# Mutating a minibinder against an IrrE N-terminal-like domain

The target is an IrrE N-terminal-like domain-containing protein from Microbacteriaceae, and the sequence used may be one domain of it. Its site combines hydrophobic side chains from helices and strands with an arginine and two histidine-bearing loops.

Target sequence: MKDLIHIAASLGLRIHASHLPAGILGMFSSAEGRIYFDLHLTPHERRSVIAHELGHAYYGHDCDHGESSAQERQADAYAAALLVDPYDYAELERISADAHYIAEELGVTEDVVYAFRAHCLKQYGRRTYSGRVRIS

Starting minibinder, 69 residues: PPKEVQDFLESPGNKEATEKLLKYLKKKFGGKKSPKLEKIINILENLLEFPSEPDPEFKEMIKEFEKEQ

Modelled complex:
């Protein structure tokens, strides 16, 4: 969480907890310099939502939220790249490929795991769970 | 109502009152499996860690939980 707060601050943004309209989990307001997350979110949910809204801020999006679009895919990819270490993912996937299991162990939502599979695995040119071993 | 609940409801923006209520709920009810309690705890943790706006609906959620006990 400190890393997300630091990234937000580097973009001139503050993070606020708020009661948001039904169906909205997070918001980015360029005019206010703020990211809002819904007050009811669990730690995994708020971490994932804040990273997604940081993606909107990073790419300079100043649009509404809640619809799938190219901007939403960019924000999803940003959040997945920020929150998911591909070596940690590969290790967890050897135990179980279940998205719920992996999400719980990484402290993110299943949507972040799906975004990682869709955007970040393709970007690495190999499936990270298919044989990559972390040397320590 | 317990002092920790009353103090929070009278001053919901006060971090000390919020922290005391959170500790009280965990101590008294921490062994219970209650989805409503879990939601209340999550909200209180968010209120402790981040700037927030007053939420009348959350106040009602706390009052309803106490009435059910």
């Amino acid at each position: 969480m400190k890393d997300l707060i630091h990234i937000a601050a580097s973009l001139g943004l503050r993070i606020h907890a708020s009661h948001l309209p039904a169906g909205i989990l997070g918001m980015f307001s360029s005019a206010e310099g703020r990211i809002y997350f819904d007050l009811h979110l669990t730690p995994h949910e708020r971490r994932s939502v804040i990273a997604h809204e940081l993606g909107h801020a990073y790419y300079g999006h100043d649009c509404d939220h809640g619809e799938s679009s190219a901007q939403e895919r960019q924000a999803d990819a940003y959040a997945a790249a920020l929150l998911v270490d591909p070596y940690d993912y590969a290790e967890l996937e050897r135990i179980s490929a279940d998205a719920h299991y992996i999400a719980e162990e990484l402290g993110v939502t299943e949507d972040v795991v799906y975004a990682f599979r869709a955007h970040c695995l393709k970007q690495y040119g190999r499936r990270t769970y298919s044989g990559r071993v972390r040397i320590s | 109502p317990p002092k920790e609940v009353q103090d929070f409801l009278e001053s919901p923006g006060n971090k000390e009152a919020t922290e005391k209520l959170l500790k009280y709920l965990k101590k008294k009810f921490g062994g219970k499996k209650s989805p409503k309690l879990e939601k209340i705890i999550n909200i209180l943790e968010n209120l402790l860690e981040f700037p927030s706006e007053p939420d009348p609906e959350f106040k009602e959620m706390i009052k309803e939980f106490e009435k059910e006990q």

All structures here are models, and every effect on binding is predicted from them rather than measured. Each step makes one mutation in the template, the best binder so far.

## Helix 3 and the loop that follows

Step 1 changes F to Y at position 50, a binder loop residue that rests against target M1, I5, I15, F37 and R46. The predicted verdict is strongly detrimental, and the variant cannot be placed reliably on the target. Tyrosine adds only a hydroxyl, which may be costly to bury among mostly nonpolar neighbours.

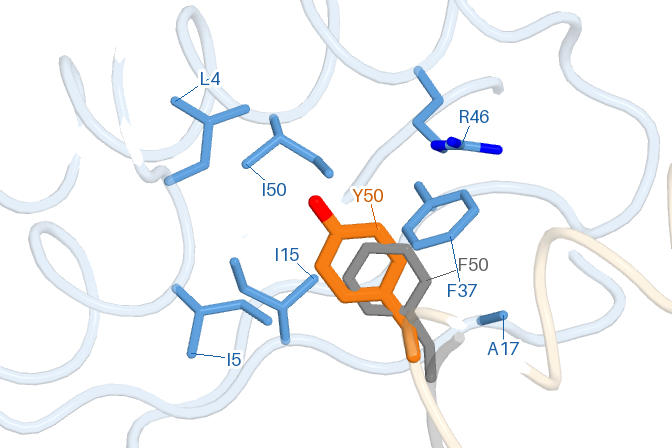
F to Y at position 50, with the old side chain gray, the new one orange and target residues, including I5, I15 and F37, blue. Each close-up shows one of several predicted models, with close polar atoms joined by dashes; a bond that most other predictions lack is treated as absent in the text.

Step 2 changes N to D at position 46. This helix 3 asparagine touches target F37 and hydrogen bonds to target R46 and the backbone of L39 and L41. The computed call is highly unfavorable, with no dependable binding geometry. Aspartate has nearly the same shape but cannot donate hydrogen bonds, so it probably leaves backbone carbonyls without a partner.

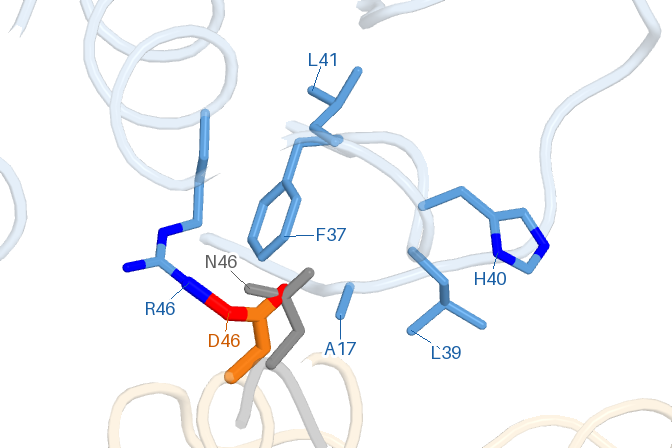
N to D at position 46, beside target F37, L39, L41 and R46.

Step 3 changes F to R at position 50, replacing the ring that meets target I5, I15 and F37. The variant shows much poorer predicted binding, and its placement is uncertain. A positive charge likely suits neither the hydrophobic patch nor the adjacent target R46.

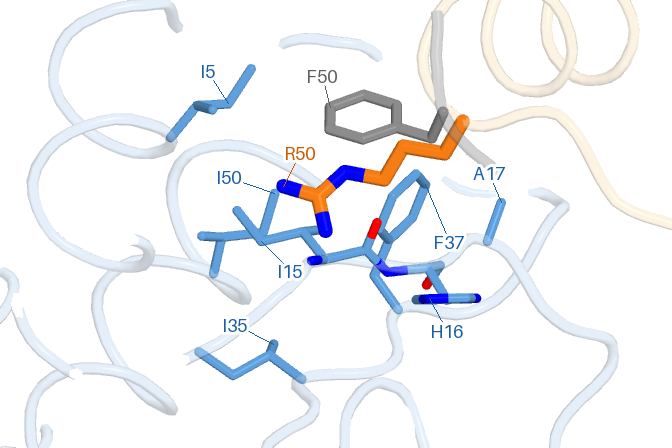
F to R at position 50, laid onto the template's pose near target I5, I15 and F37.

Step 4 changes N to E at position 46, the amide bonded to the backbone of target L39 and L41. Relative to the template, this makes the modelled interaction far weaker, and no trustworthy complex emerges. Glutamate could attract target R46, but its extra length and lack of a donor probably matter more.

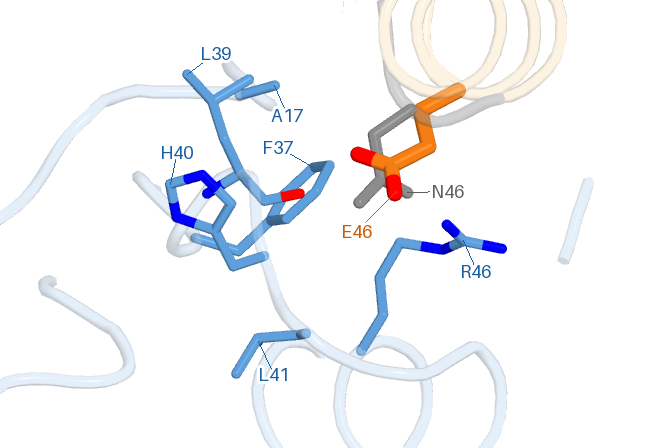
N to E at position 46, with target F37, L39, L41 and R46.

Step 5 changes N to F at position 42, a helix 3 residue that only grazes target L41, T42 and P43. Predicted affinity declines sharply, and the binding mode is unresolved. A bulky ring may crowd this edge, though such light starting contacts do not explain so large a loss.

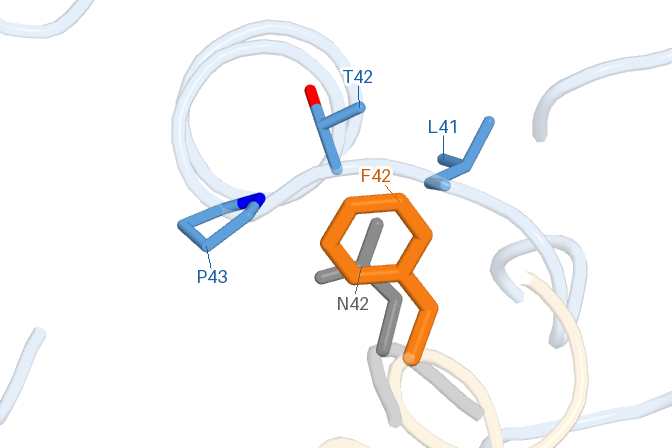
N to F at position 42, facing target L41, T42 and P43.

Step 6 changes P to L at position 51. This loop proline leans on target H16 and shares a main-chain hydrogen bond with target A17. The variant is predicted to perform far worse than the template and finds no convincing placement. Proline restricts the backbone, so it may help hold the loop and the neighbouring binder F50 in position.

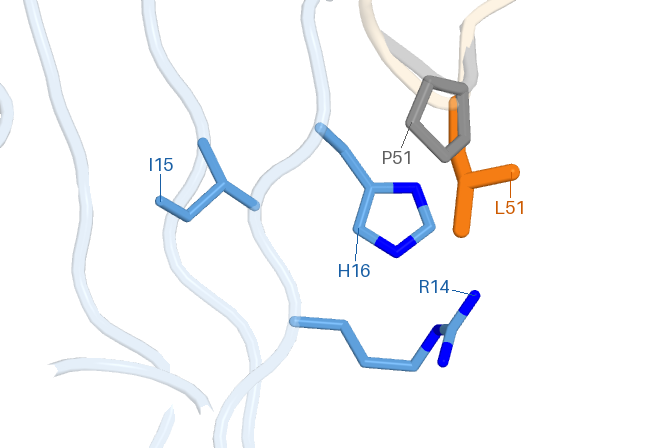
P to L at position 51, alongside target R14, I15 and H16.

Step 7 changes F to D at position 50, removing the ring that lies against target F37 and R46. The computed verdict is severely detrimental, and the model settles on no clear arrangement. Any attraction to target R46 apparently cannot repay the lost nonpolar surface and the cost of burying a charge.

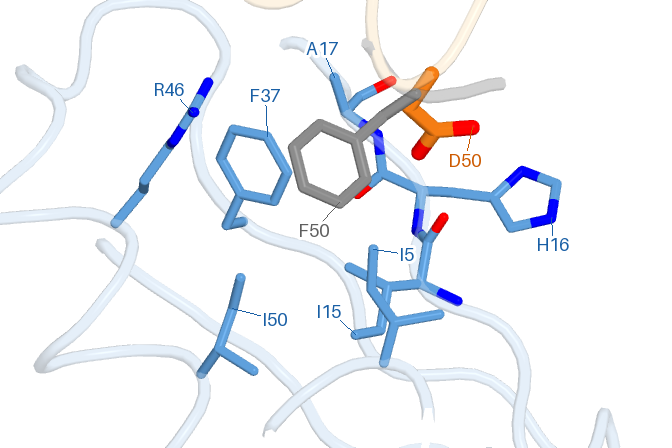
F to D at position 50, overlaid on the template's pose with target I5, I15, F37 and R46.

Step 8 changes N to E at position 42, at the fringe of target L41, T42 and P43. The predicted effect on binding is very unfavorable, with no reliable complex to inspect. Both an aromatic and an acid fare poorly here, hinting that a small neutral side chain fits best, though the contacts give no clear reason.

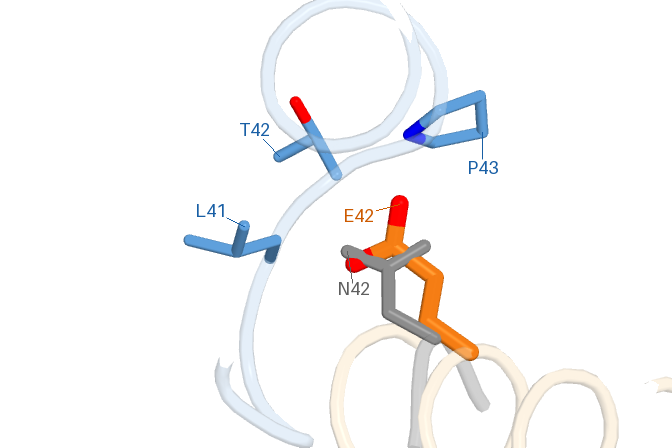
N to E at position 42, next to target L41, T42 and P43.

Step 9 changes P to I at position 51, the proline adjoining target H16 and A17. The variant shows poorer predicted binding. Isoleucine keeps both contacts, and binder F50 even gains one with target I50, so the contacts do not account for the drop. As with leucine, lost loop rigidity is plausible. The starting design remains the template.

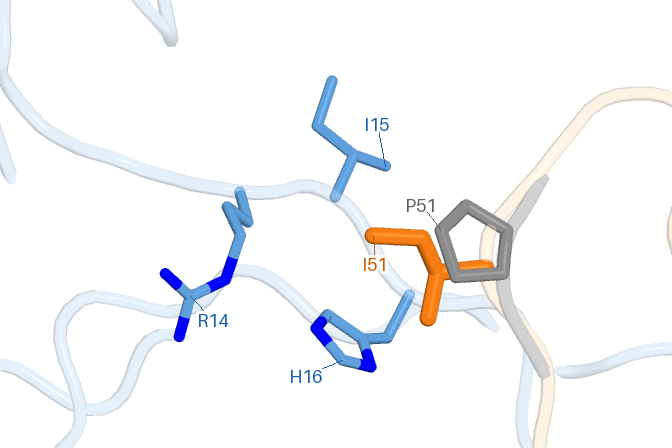
P to I at position 51, near target R14, I15 and H16.

## The target's H40 loop and the neighbouring hydrophobic patch

Step 10 changes I to T at position 43, where helix 3 lies against target L39 and H40. Relative to the template, the predicted interaction is stronger, and this variant becomes the template. Threonine keeps both contacts and adds a hydrogen bond to target H40, which also gains a hydrogen bond from binder D55 and contact with binder F58.

The binder loop shifts too. Its S52 now bonds to the backbone of target A17, its P51 lets go of target H16 and A17, and its D55 leaves target L39. A smaller, polar branched side chain probably lets the histidine gather better partners.

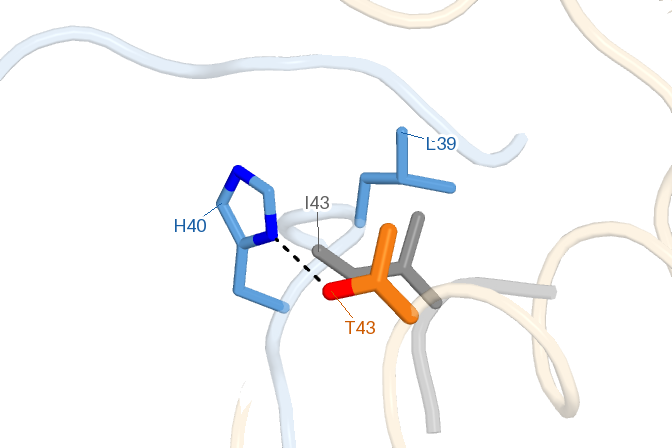
I to T at position 43, against target L39 and H40.

Step 11 changes N to Y at position 46. In the new template, the asparagine touches target F37 and L39 and retains its hydrogen bonds. Expected affinity falls steeply, and the binder's position becomes uncertain. Tyrosine is probably too large for this spot and, like the two acids, cannot reproduce the amide's bonding pattern.

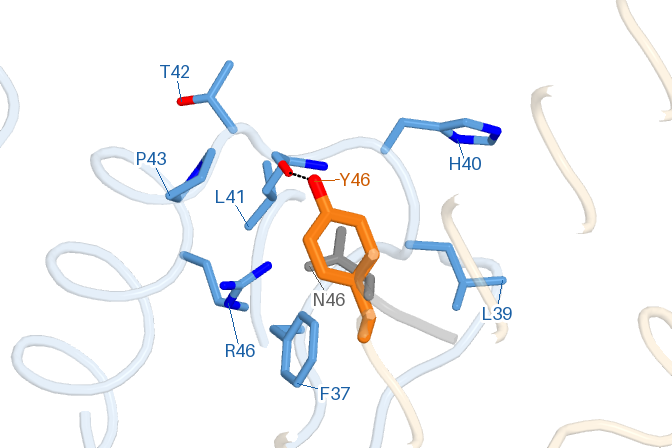
N to Y at position 46, among target F37, L39, L41 and R46.

Step 12 changes F to I at position 50, still seated against target M1, I5, I15, F37 and R46. In the prediction, the variant performs far worse than the template and lacks a credible docking. Hydrophobicity alone seems insufficient: taken together, the replacements suggest a need for a broad, flat, wholly nonpolar ring.

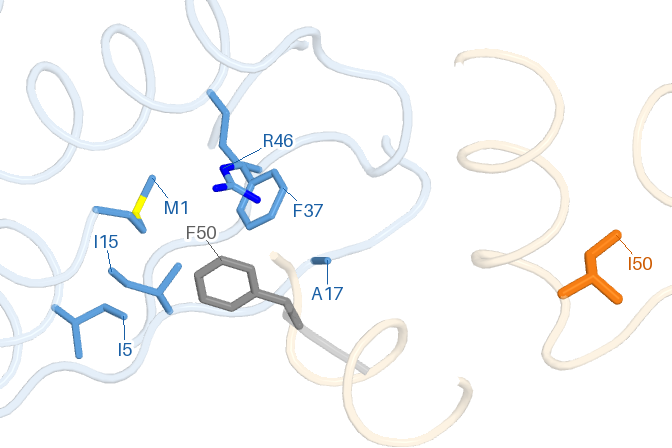
F to I at position 50, superposed on the template's pose with target M1, I5, I15 and F37.

Step 13 changes K to E at position 39, a helix 3 lysine lying along target H40. The predicted verdict is heavily detrimental, with no well-defined complex. Glutamate shortens the side chain and reverses its charge, and either change could disturb the histidine's surroundings.

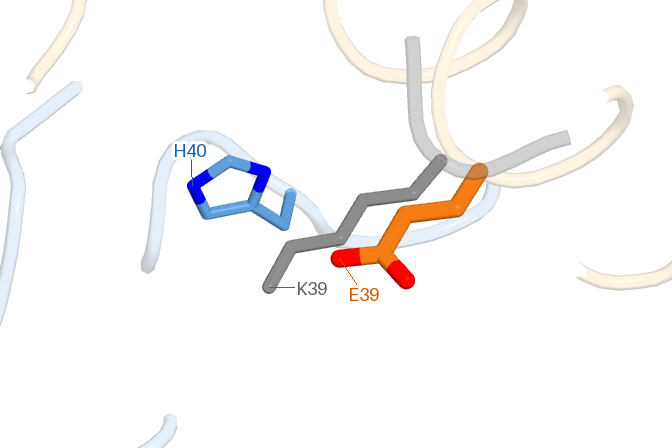
K to E at position 39, beside target H40.

Step 14 changes F to W at position 58, the helix 4 ring that touches target H40. The computed call is strongly unfavorable. Tryptophan meets target L39 instead. Binder T43 loses its packing against H40, D55 its hydrogen bond to that histidine, and S52 its bond to target A17. Binder N42 gains contacts with target H40 and L41, but the larger ring seems to push the interface out of register.

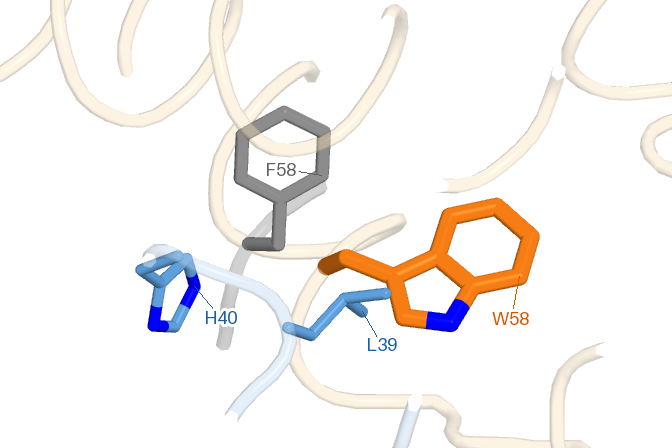
F to W at position 58, with target L39 and H40.

## Around target A17, H19 and L39

Step 15 changes D to E at position 55, a loop residue that touches target H19 and hydrogen bonds to target H40. The variant shows better predicted binding and becomes the template, carrying both T43 and E55. Glutamate keeps the old contacts and also packs against H40. Its extra methylene likely helps it span the two histidines.

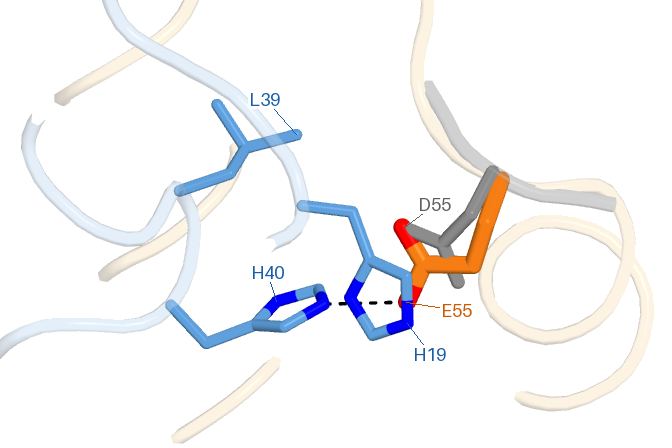
D to E at position 55, near target H19, L39 and H40.

Step 16 changes L to V at position 47, a helix 3 leucine pressed against target L39. Relative to the template, the modelled interaction is weaker. Valine hardly reaches L39, and binder T43, E49 and S52 lose contacts with target H40, M1 and A17, respectively. Binder N42 picks up target H40 and L41, but that apparently does not make up for the shorter side chain.

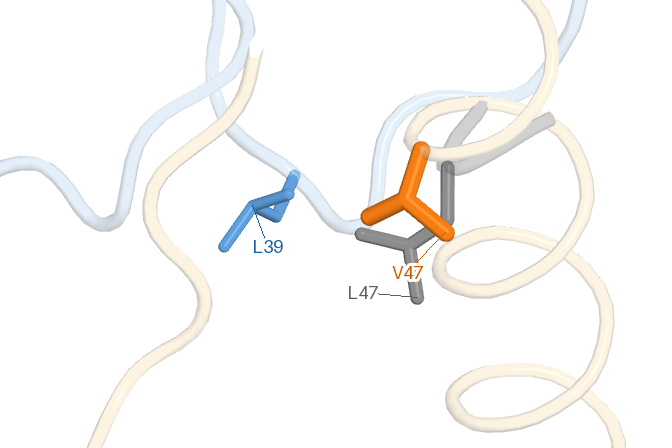
L to V at position 47, opposite target L39.

Step 17 changes E to L at position 55, the glutamate spanning target H19 and H40. Predicted affinity drops greatly. Leucine leaves both histidines for target L39, and binder T43, E49 and S52 lose the same contacts as in step 16. New ones form from binder N42, T43 and P51 to target L41, the L39 backbone and H16. The carboxylate's bond to H40 is probably worth more than these gains.

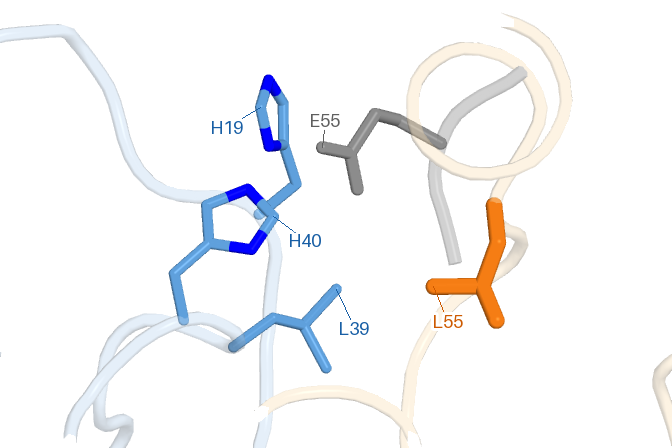
E to L at position 55, with target H19, L39 and H40.

Step 18 changes S to H at position 52, the loop serine hydrogen bonded to the backbone of target A17. The variant is expected to perform far worse than the template, and its bound position cannot be trusted. An imidazole is probably too bulky to stand in for a hydroxyl so close to the strand.

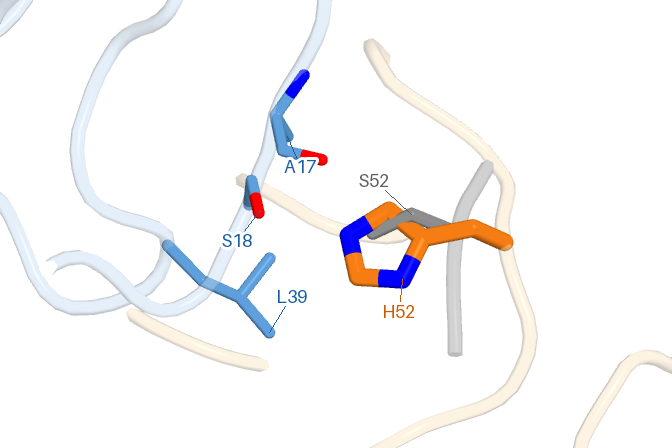
S to H at position 52, laid onto the template's pose by target A17, S18 and L39.

## The whole interface

The best design carries I to T at position 43 and D to E at position 55. It is predicted to bind far better than the starting design, and its interface is modelled with confidence.

Final sequence: PPKEVQDFLESPGNKEATEKLLKYLKKKFGGKKSPKLEKIINTLENLLEFPSEPEPEFKEMIKEFEKEQ

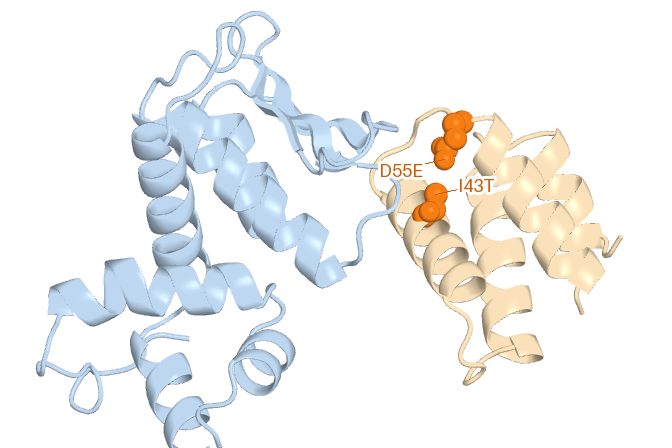
The final complex, with the target pale blue, the binder pale orange and the mutated side chains T43 and E55 as orange spheres.

The predictions favor two anchors on the binder: phenylalanine at position 50 on the target's hydrophobic patch, and asparagine at position 46 bonding to the backbone of target L39 and L41. Every replacement tried at either brings a large predicted loss, even the close analogues tyrosine and aspartate.

Around target H40, they favor polar partners of suitable reach, threonine at binder position 43 and glutamate at 55, flanked by lysine at 39 and phenylalanine at 58. Position 47 appears to need leucine's length to reach target L39. The binder's small polar N42 and S52 are best kept, as is P51, though it is tested only in the starting design. Binder E49 forms a salt bridge with target R46, but no step tests its value.

The models argue against extra bulk at binder positions 42, 46, 52 and 58, acids at 39, 42, 46 and 50, and leucine in place of the carboxylate at 55. Their gains come from modest changes that keep a residue's existing partners and add contact with target H40.